Scientist: The target is a cupin from Bacillota, or possibly one domain of it: MVRKTNVVAQQNVRGGEGTVEFHHILKEEELYGHGKLYAKVVLKPHSSIGMHQHVGNTEPYFVLKGTGVFVDNDGSRTEVHSGDVCVIEPGQSHSMENNTDEDFEMMALIYNEAAK

The starting design is a 75-residue minibinder: RLPDRFARMSSAERNRLLNRMLEQFREAAERNPGSREALELWREGADFEDRYNYRLSEEEGAEAFRRFMERLRAR

Predicted structure:
Amino acid sequence: MVRKTNVVAQQNVRGGEGTVEFHHILKEEELYGHGKLYAKVVLKPHSSIGMHQHVGNTEPYFVLKGTGVFVDNDGSRTEVHSGDVCVIEPGQSHSMENNTDEDFEMMALIYNEAAK
Amino acid sequence: RLPDRFARMSSAERNRLLNRMLEQFREAAERNPGSREALELWREGADFEDRYNYRLSEEEGAEAFRRFMERLRAR
Repeated sequence: MVRKTNVVAQQNVRGGEGTVEFHHILKEEELYGHGKLYAKVVLKPHSSIGMHQHVGNTEPYFVLKGTGVFVDNDGSRTEVHSGDVCVIEPGQSHSMENNTDEDFEMMALIYNEAAK
Repeated sequence: RLPDRFARMSSAERNRLLNRMLEQFREAAERNPGSREALELWREGADFEDRYNYRLSEEEGAEAFRRFMERLRAR
């Protein structure tokens, strides 16, 4: 089957600022319990996903468009652009900020650690 | 306590409260690593926050938040 993404807009995601759109690639049930999210994520101008911890999973970001600031687990801040990959380990925290007047776009995947 | 209180919260207020609660749940689980109740509460809270932030519309989120807070009060 072929479909368009389902778009959900949220405010203050993870305690951040402004508006973030989740363009869902997969429905929750289509992750088959192996993860929480596979989506294109759009941070509107002056918007952010607040600092948050991943417990039992991790969330790599792959930047598609725009300029963002990735905040790593240790608090270090890195400007990121199209093609950059942002990675944390399970148990770590991160955030993403769009401090520009343009949309910032990235792919996000949340997938679980192996069951024991 | 009051379901009407939660029904009138803004998105920003709900997110701030969730973040504070999840921090407290995590800290309690870390202080009590053998406590199943503390670990379950932290996991339930984290699962709710994920769905709330990623999947729910504004209207769905407000209703789900209210129900979640009711469940916590009943514990």

Where do they meet?

Colleague: Binder helix 2 lies by target Gln11 and Asn12. Helix 3 meets the target's Arg14 loop, a hydrophobic patch of Phe22, Leu37 and Ile110, and nearby His24, Glu28 and Lys36. Every structure and outcome here is computed, with no affinity measurement behind it.

Scientist: What happens with Asn19Gln/Asp50Val/Tyr54His?

Colleague: It ranks far worse, with no reliable placement on the target. Valine cannot keep Asp50's salt bridge to target Arg14, and histidine offers the hydrophobic patch less than Tyr54 does. Asn19 only grazes the target, but the swaps cannot be judged separately.

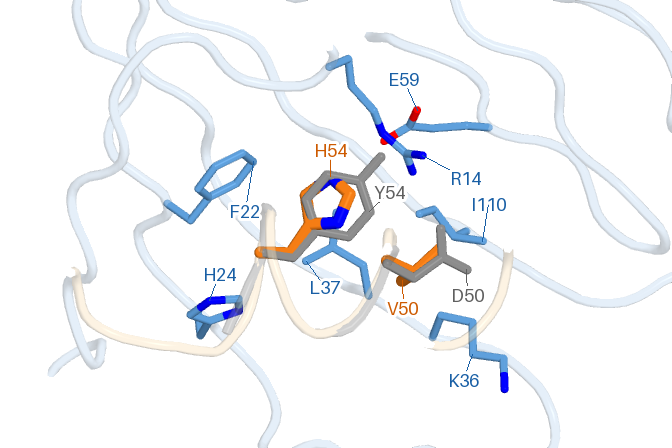
Tyr54His and Asp50Val near target Arg14, Phe22, Leu37 and Ile110, with old side chains gray, new ones orange and target residues blue. Here and below, any dashes link polar atoms that lie close in one sampled model; the description keeps to bonds found in a majority of the models.

Scientist: And Glu49Phe, in helix 3?

Colleague: The ranking holds level. Phenylalanine rests against target Arg14 as glutamate does, but gives up the salt bridge, while binder Asn15 gains a hydrogen bond to that arginine's backbone. The charge at 49 looks dispensable. The starting design remains the incumbent.

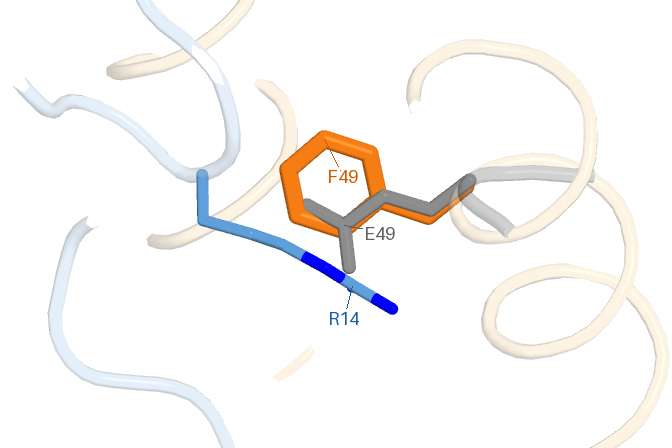
Glu49Phe beside target Arg14.

Scientist: What about Ser11Leu/Asn15Ile/Asn53Met?

Colleague: The modelled interaction gets much weaker, and the binder's position becomes uncertain. The original residues hydrogen-bond to the target backbone at Gln11, Asn12 and Arg14. Hydrophobic side chains are poor substitutes for that role, though no single swap can be blamed.

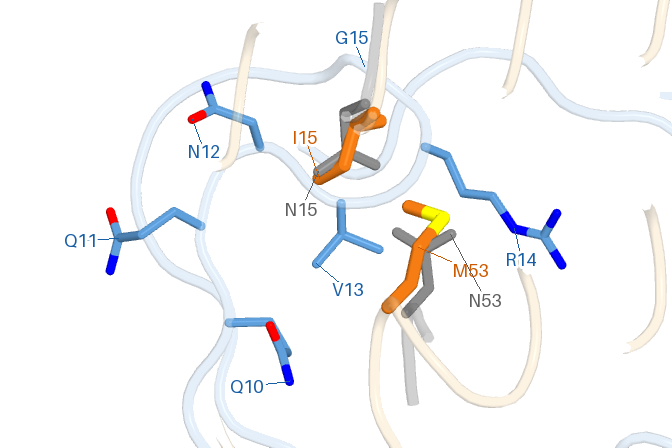
Asn53Met and Asn15Ile, overlaid on the earlier pose, along target Gln10 to Gly15.

Scientist: How does Arg26Asn/Asp50Tyr/Asn53Asp fare?

Colleague: It ranks about the same and is not kept. Tyr50 trades the salt bridge with target Arg14 for contact with Lys36 and Ile110. Asp53 loses asparagine's snug fit and hydrogen bond at the loop, while binder Tyr54 gains contact with target Val13. Position 26 stays peripheral. Gains may be offsetting losses.

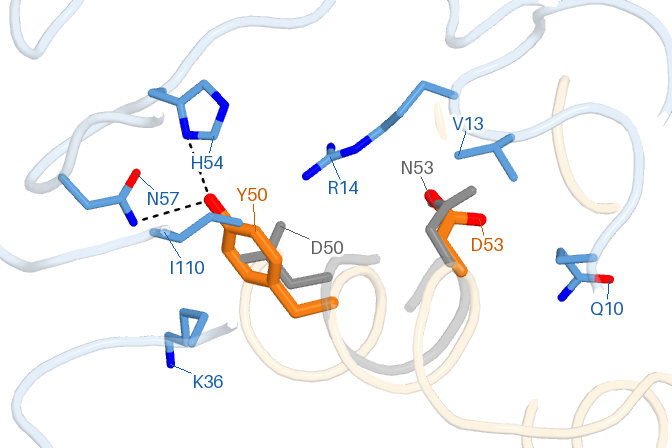
Asn53Asp and Asp50Tyr near target Val13, Arg14, Lys36 and Ile110.

Scientist: What does Glu58Leu do in helix 4?

Colleague: It ranks better and becomes the incumbent. Glutamate has no lasting target contact, whereas leucine settles against target Gln10 and Gln11. Glutamine has a nonpolar stem, which leucine can plausibly cover without burying a charge.

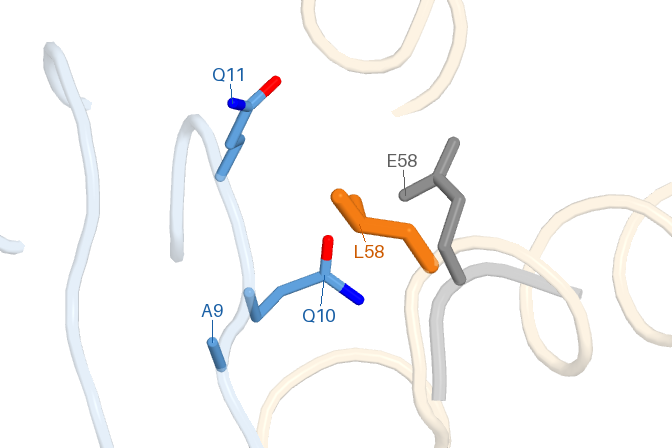
Glu58Leu beside target Ala9, Gln10 and Gln11.

Scientist: Building on that, Glu49Tyr?

Colleague: The modelled interaction gets stronger, so Tyr49 is carried forward. The ring lies against target Arg14, without glutamate's salt bridge. Binder Asn53 gains a backbone hydrogen bond to target Gln10, while Arg55 loses its bond to target Leu26 and Leu58 slips off Gln11. Aromatic rings suit arginine, but phenylalanine brings no gain on the starting design, so the ring alone doesn't explain this.

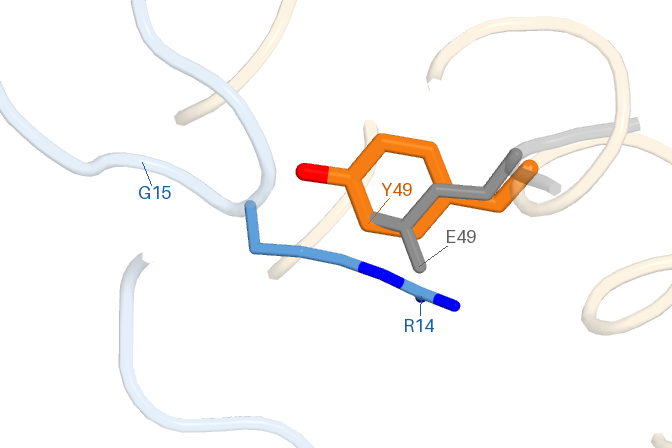
Glu49Tyr beside target Arg14 and Gly15.

Scientist: Then Tyr49His?

Colleague: The prediction hardly moves, and tyrosine stays. Histidine only brushes target Arg14, and binder Ser11 loses its hydrogen bond to the backbone of target Gln11. The contacts don't explain why this costs so little.

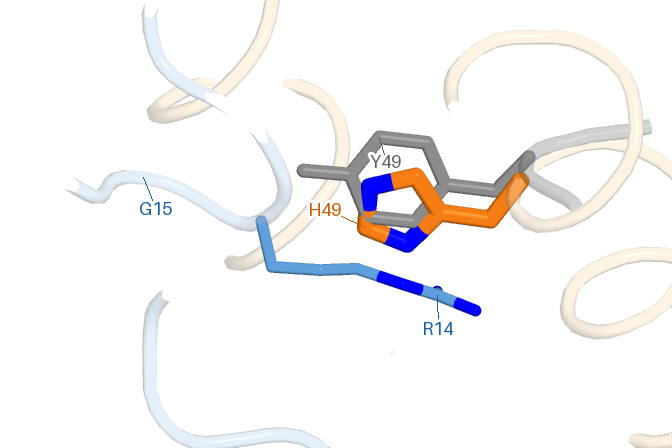
Tyr49His beside target Arg14 and Gly15.

Scientist: What about Leu56Tyr, in the loop after helix 3?

Colleague: It comes out level, so leucine remains. Both residues bond to target Gln10 through their own backbone, which probably leaves the side chain some freedom. Binder Asn15 and Arg55 gain hydrogen bonds to target Gly15 and Leu26, while Asn53 loses its bond to Gln10.

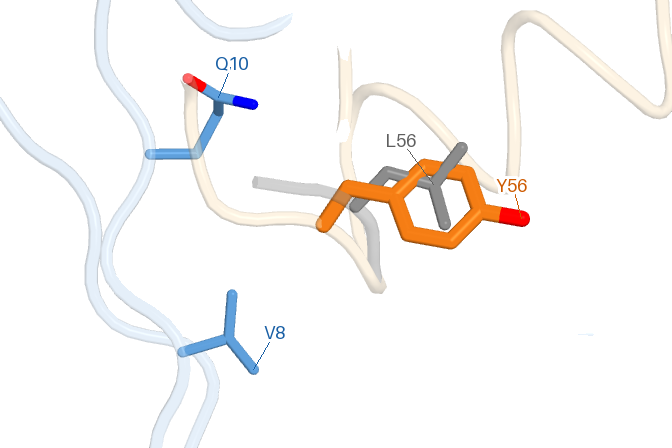
Leu56Tyr near target Val8 and Gln10.

Scientist: And Tyr49Asp?

Colleague: That is expected to be a weaker binder. Aspartate forms a salt bridge with target Arg14 but lacks tyrosine's close packing. Binder Asp50 gains contact with target Lys36, and Asn53 loses its bond to Gln10. Since both acids at 49 trail tyrosine, a charge pair here may not repay the cost of shedding water.

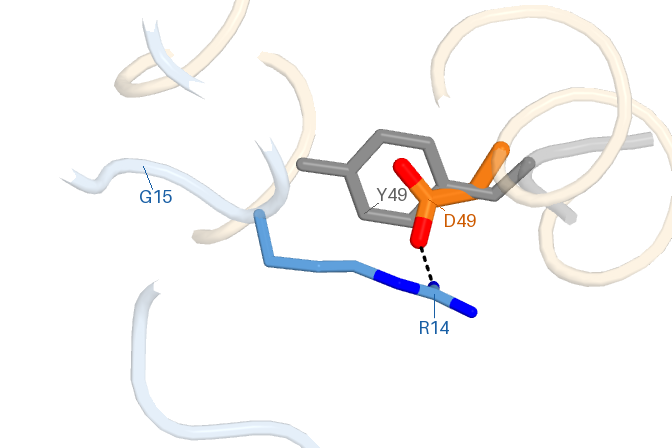
Tyr49Asp beside target Arg14 and Gly15.

Scientist: How about Ser10Thr/Asn15Gln/Ala46Ser?

Colleague: The combination is computed to be favorable, and all three swaps enter the incumbent. Longer Gln15 keeps asparagine's contact and backbone-directed hydrogen bond at target Asn12, and extends both to Gly15. Binder positions 10 and 46 make no steady target contact before or after, and Asn53 loses its bond to Gln10. Glutamine's reach is a plausible cause, but this round doesn't isolate it.

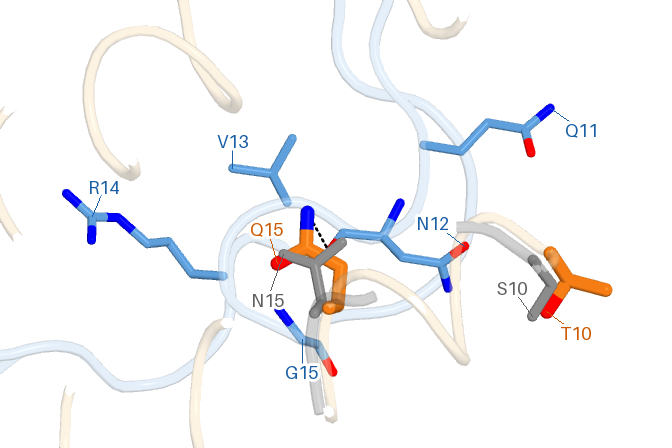
Asn15Gln and Ser10Thr near target Gln11 to Gly15.

Scientist: What does Asn53Met do alone?

Colleague: It ranks far worse. Asparagine nestles against target Val13 and Arg14 and hydrogen-bonds to the arginine's backbone. Methionine keeps only the Val13 contact, and binder Gln15 loses its bond to target Gly15. This spot appears to need a compact polar group.

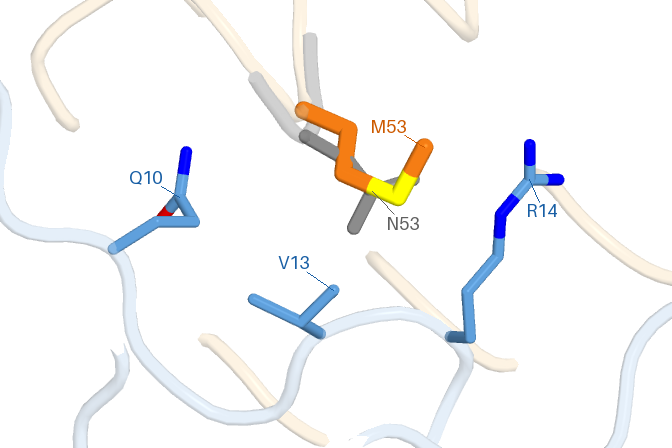
Asn53Met near target Gln10, Val13 and Arg14.

Scientist: And Asn53Asp alone?

Colleague: The swap is computed to be strongly unfavorable. Aspartate keeps asparagine's contacts and even adds a salt bridge to target Arg14. However, hydrogen bonds disappear between binder Ser11 and target Asn12, binder Gln15 and target Gly15, and binder Tyr54 and target Arg14. The charge may disturb this network. The same swap is tolerated alongside Arg26Asn/Asp50Tyr, so context seems to matter, perhaps including the neighboring acid at 50.

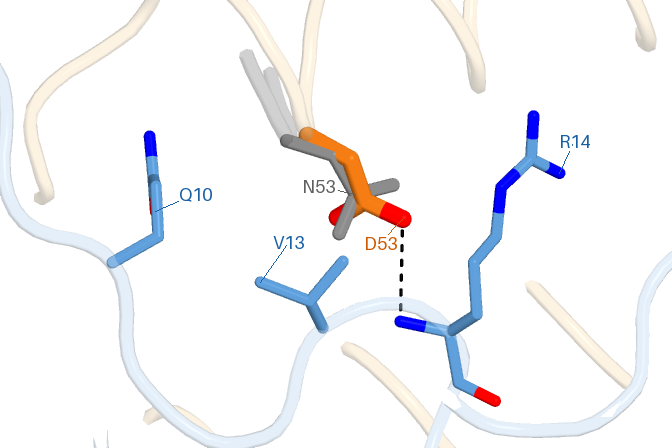
Asn53Asp near target Gln10, Val13 and Arg14.

Scientist: What happens with Arg51Ala, in helix 3?

Colleague: The modelled interaction gets weaker. The incumbent's Arg51 forms a salt bridge with target Glu28, which alanine cannot reach. A new contact between binder Ser11 and target Asn12 apparently fails to compensate.

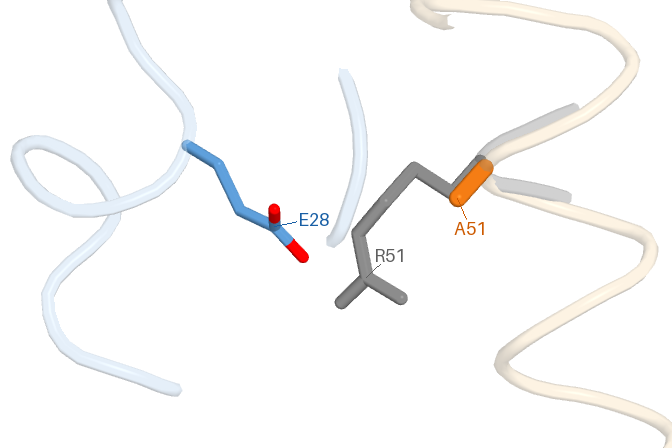
Arg51Ala opposite target Glu28.

Scientist: And Arg51Asp?

Colleague: It also ranks worse. A negative charge now sits near target Glu28, and binder Arg55 loses its hydrogen bond to target His24. Together with alanine, this suggests that the salt bridge earns its place, so Arg51 stays.

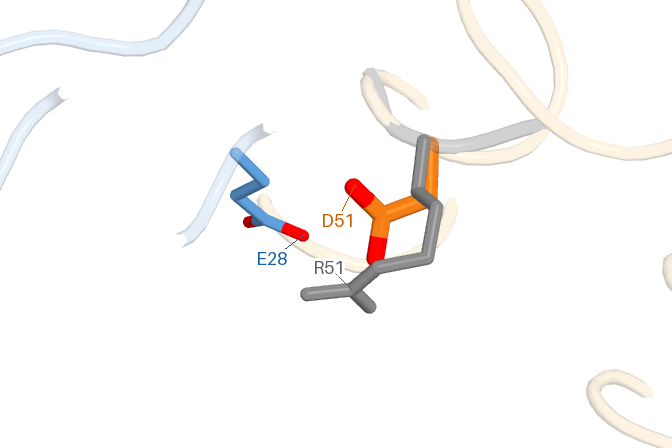
Arg51Asp opposite target Glu28.

Scientist: What about Leu56Ile?

Colleague: The ranking is essentially unchanged, and leucine is retained. The backbone bond to target Gln10 persists. Binder Leu58 gains a backbone-to-backbone hydrogen bond with target Ala9 and contact with Gln11, while binder Trp42 leaves target Val55. As with tyrosine, the side chain at 56 seems secondary.

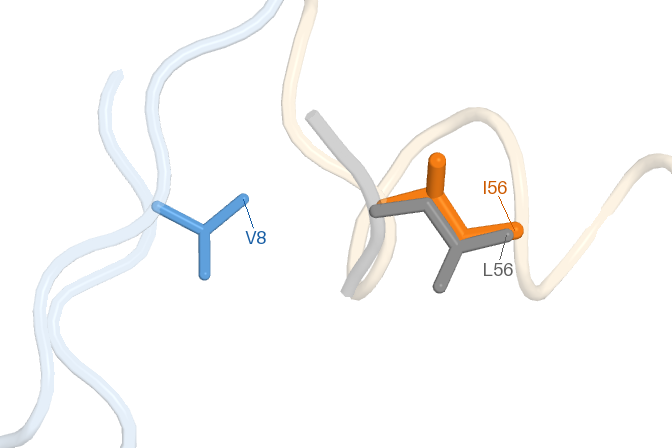
Leu56Ile beside target Val8.

Scientist: How does Asn19Arg fare in helix 2?

Colleague: It is expected to be a stronger binder and takes over as incumbent. Asparagine just skims target Arg14 and Gly15. Arginine lies along Arg14 and hydrogen-bonds to the target backbone at Arg14 and Met51. Binder Leu58 and Trp42 shift as they do with Leu56Ile, which brings no gain, so arginine's long reach is the likelier explanation.

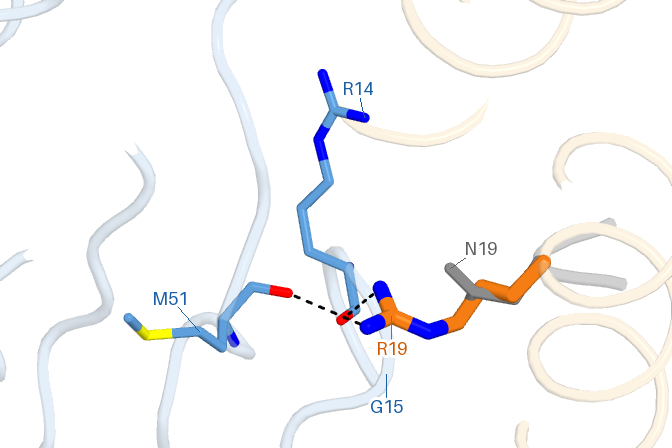
Asn19Arg near target Arg14, Gly15 and Met51.

Scientist: And Ser57Asp, in the loop before helix 4?

Colleague: It ranks far worse, and no dependable bound arrangement emerges. Serine makes only glancing contact with target Val8, Ala9 and Gln10, so lost contacts don't explain it. A larger, charged group might unsettle the flanking backbone bonds of binder Leu56 and Leu58.

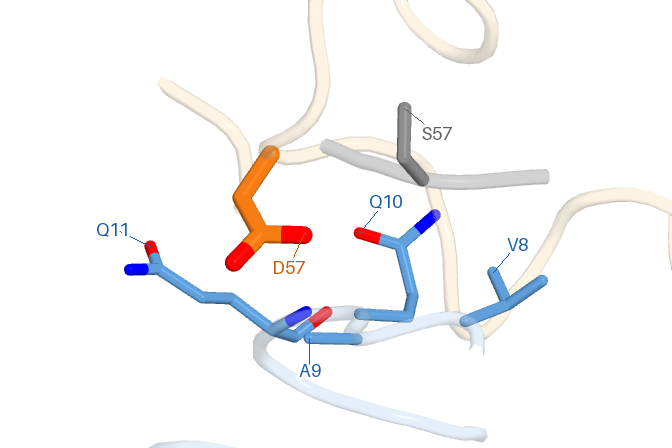
Ser57Asp, overlaid on the earlier pose, beside target Val8 to Gln11.

Scientist: What about Ser11Thr/Asp50Glu/Tyr54Gln?

Colleague: The modelled interaction gets much weaker, and the docking is unresolved. In the incumbent, Ser11 hydrogen-bonds to target Gln11 and Asn12, Asp50 pairs with Arg14 and Lys36, and Tyr54 covers the hydrophobic patch. Losing the ring is the most drastic chemical change, but threonine's branch or glutamate's length could also matter.

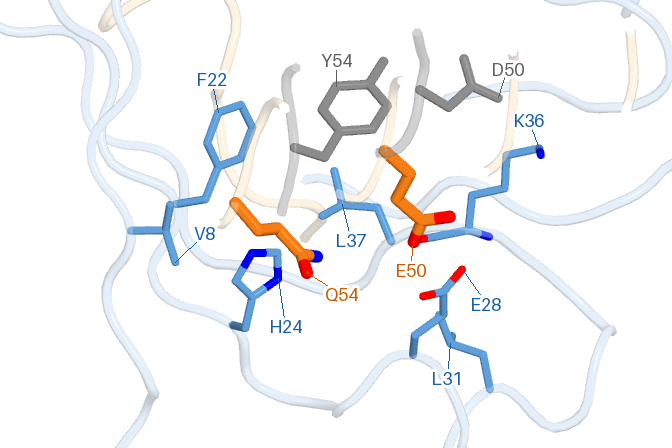
Tyr54Gln and Asp50Glu, overlaid on the earlier pose, near target Phe22, His24, Lys36 and Leu37.

Scientist: Which design comes out best overall?

Colleague: The one carrying Ser10Thr/Asn15Gln/Asn19Arg/Ala46Ser/Glu49Tyr/Glu58Leu. It ranks far better than the start, with a confidently predicted interface: RLPDRFARMTSAERQRLLRRMLEQFREAAERNPGSREALELWREGSDFYDRYNYRLSLEEGAEAFRRFMERLRAR

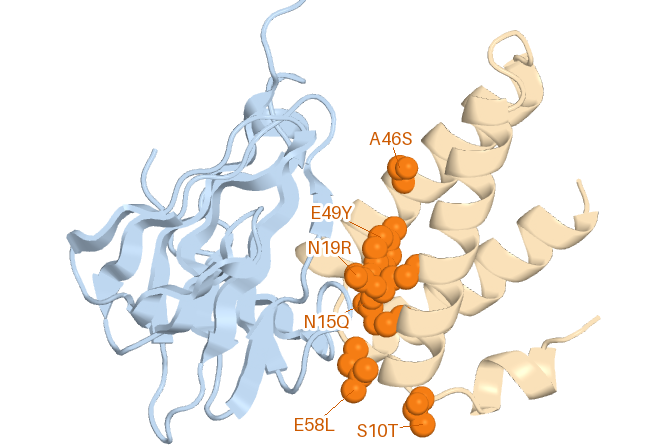
The final complex, with the target pale blue, the binder pale orange and side chains that differ from the start as orange spheres.

Scientist: So what does this target want from a binder?

Colleague: The predictions favor hydrogen bonds to the target backbone from Gln11 to Gly15, supplied by binder Ser11, Gln15, Arg19 and Asn53. The clearest single-swap evidence is for long arginine at 19 and compact, neutral asparagine at 53. They also favor tyrosine at 49 against target Arg14, with histidine comparable, leucine at 58 by target Gln11, and arginine at 51 facing target Glu28.

Binder Tyr54 covers the hydrophobic patch, and both combinations replacing it rank far worse, though it is never changed alone. Asp47 and Asp50 pair with target Lys36, and Arg55 engages target His24, but their individual worth is untested. Position 56 works through its backbone and accepts leucine, isoleucine or tyrosine.

The predictions argue against methionine at 53, alanine at 51, and aspartate at 49, 51, 57 or, in the final setting, 53. Target Arg14 invites extra acids, yet the models favor packing against it and bonding to its backbone over adding another salt bridge.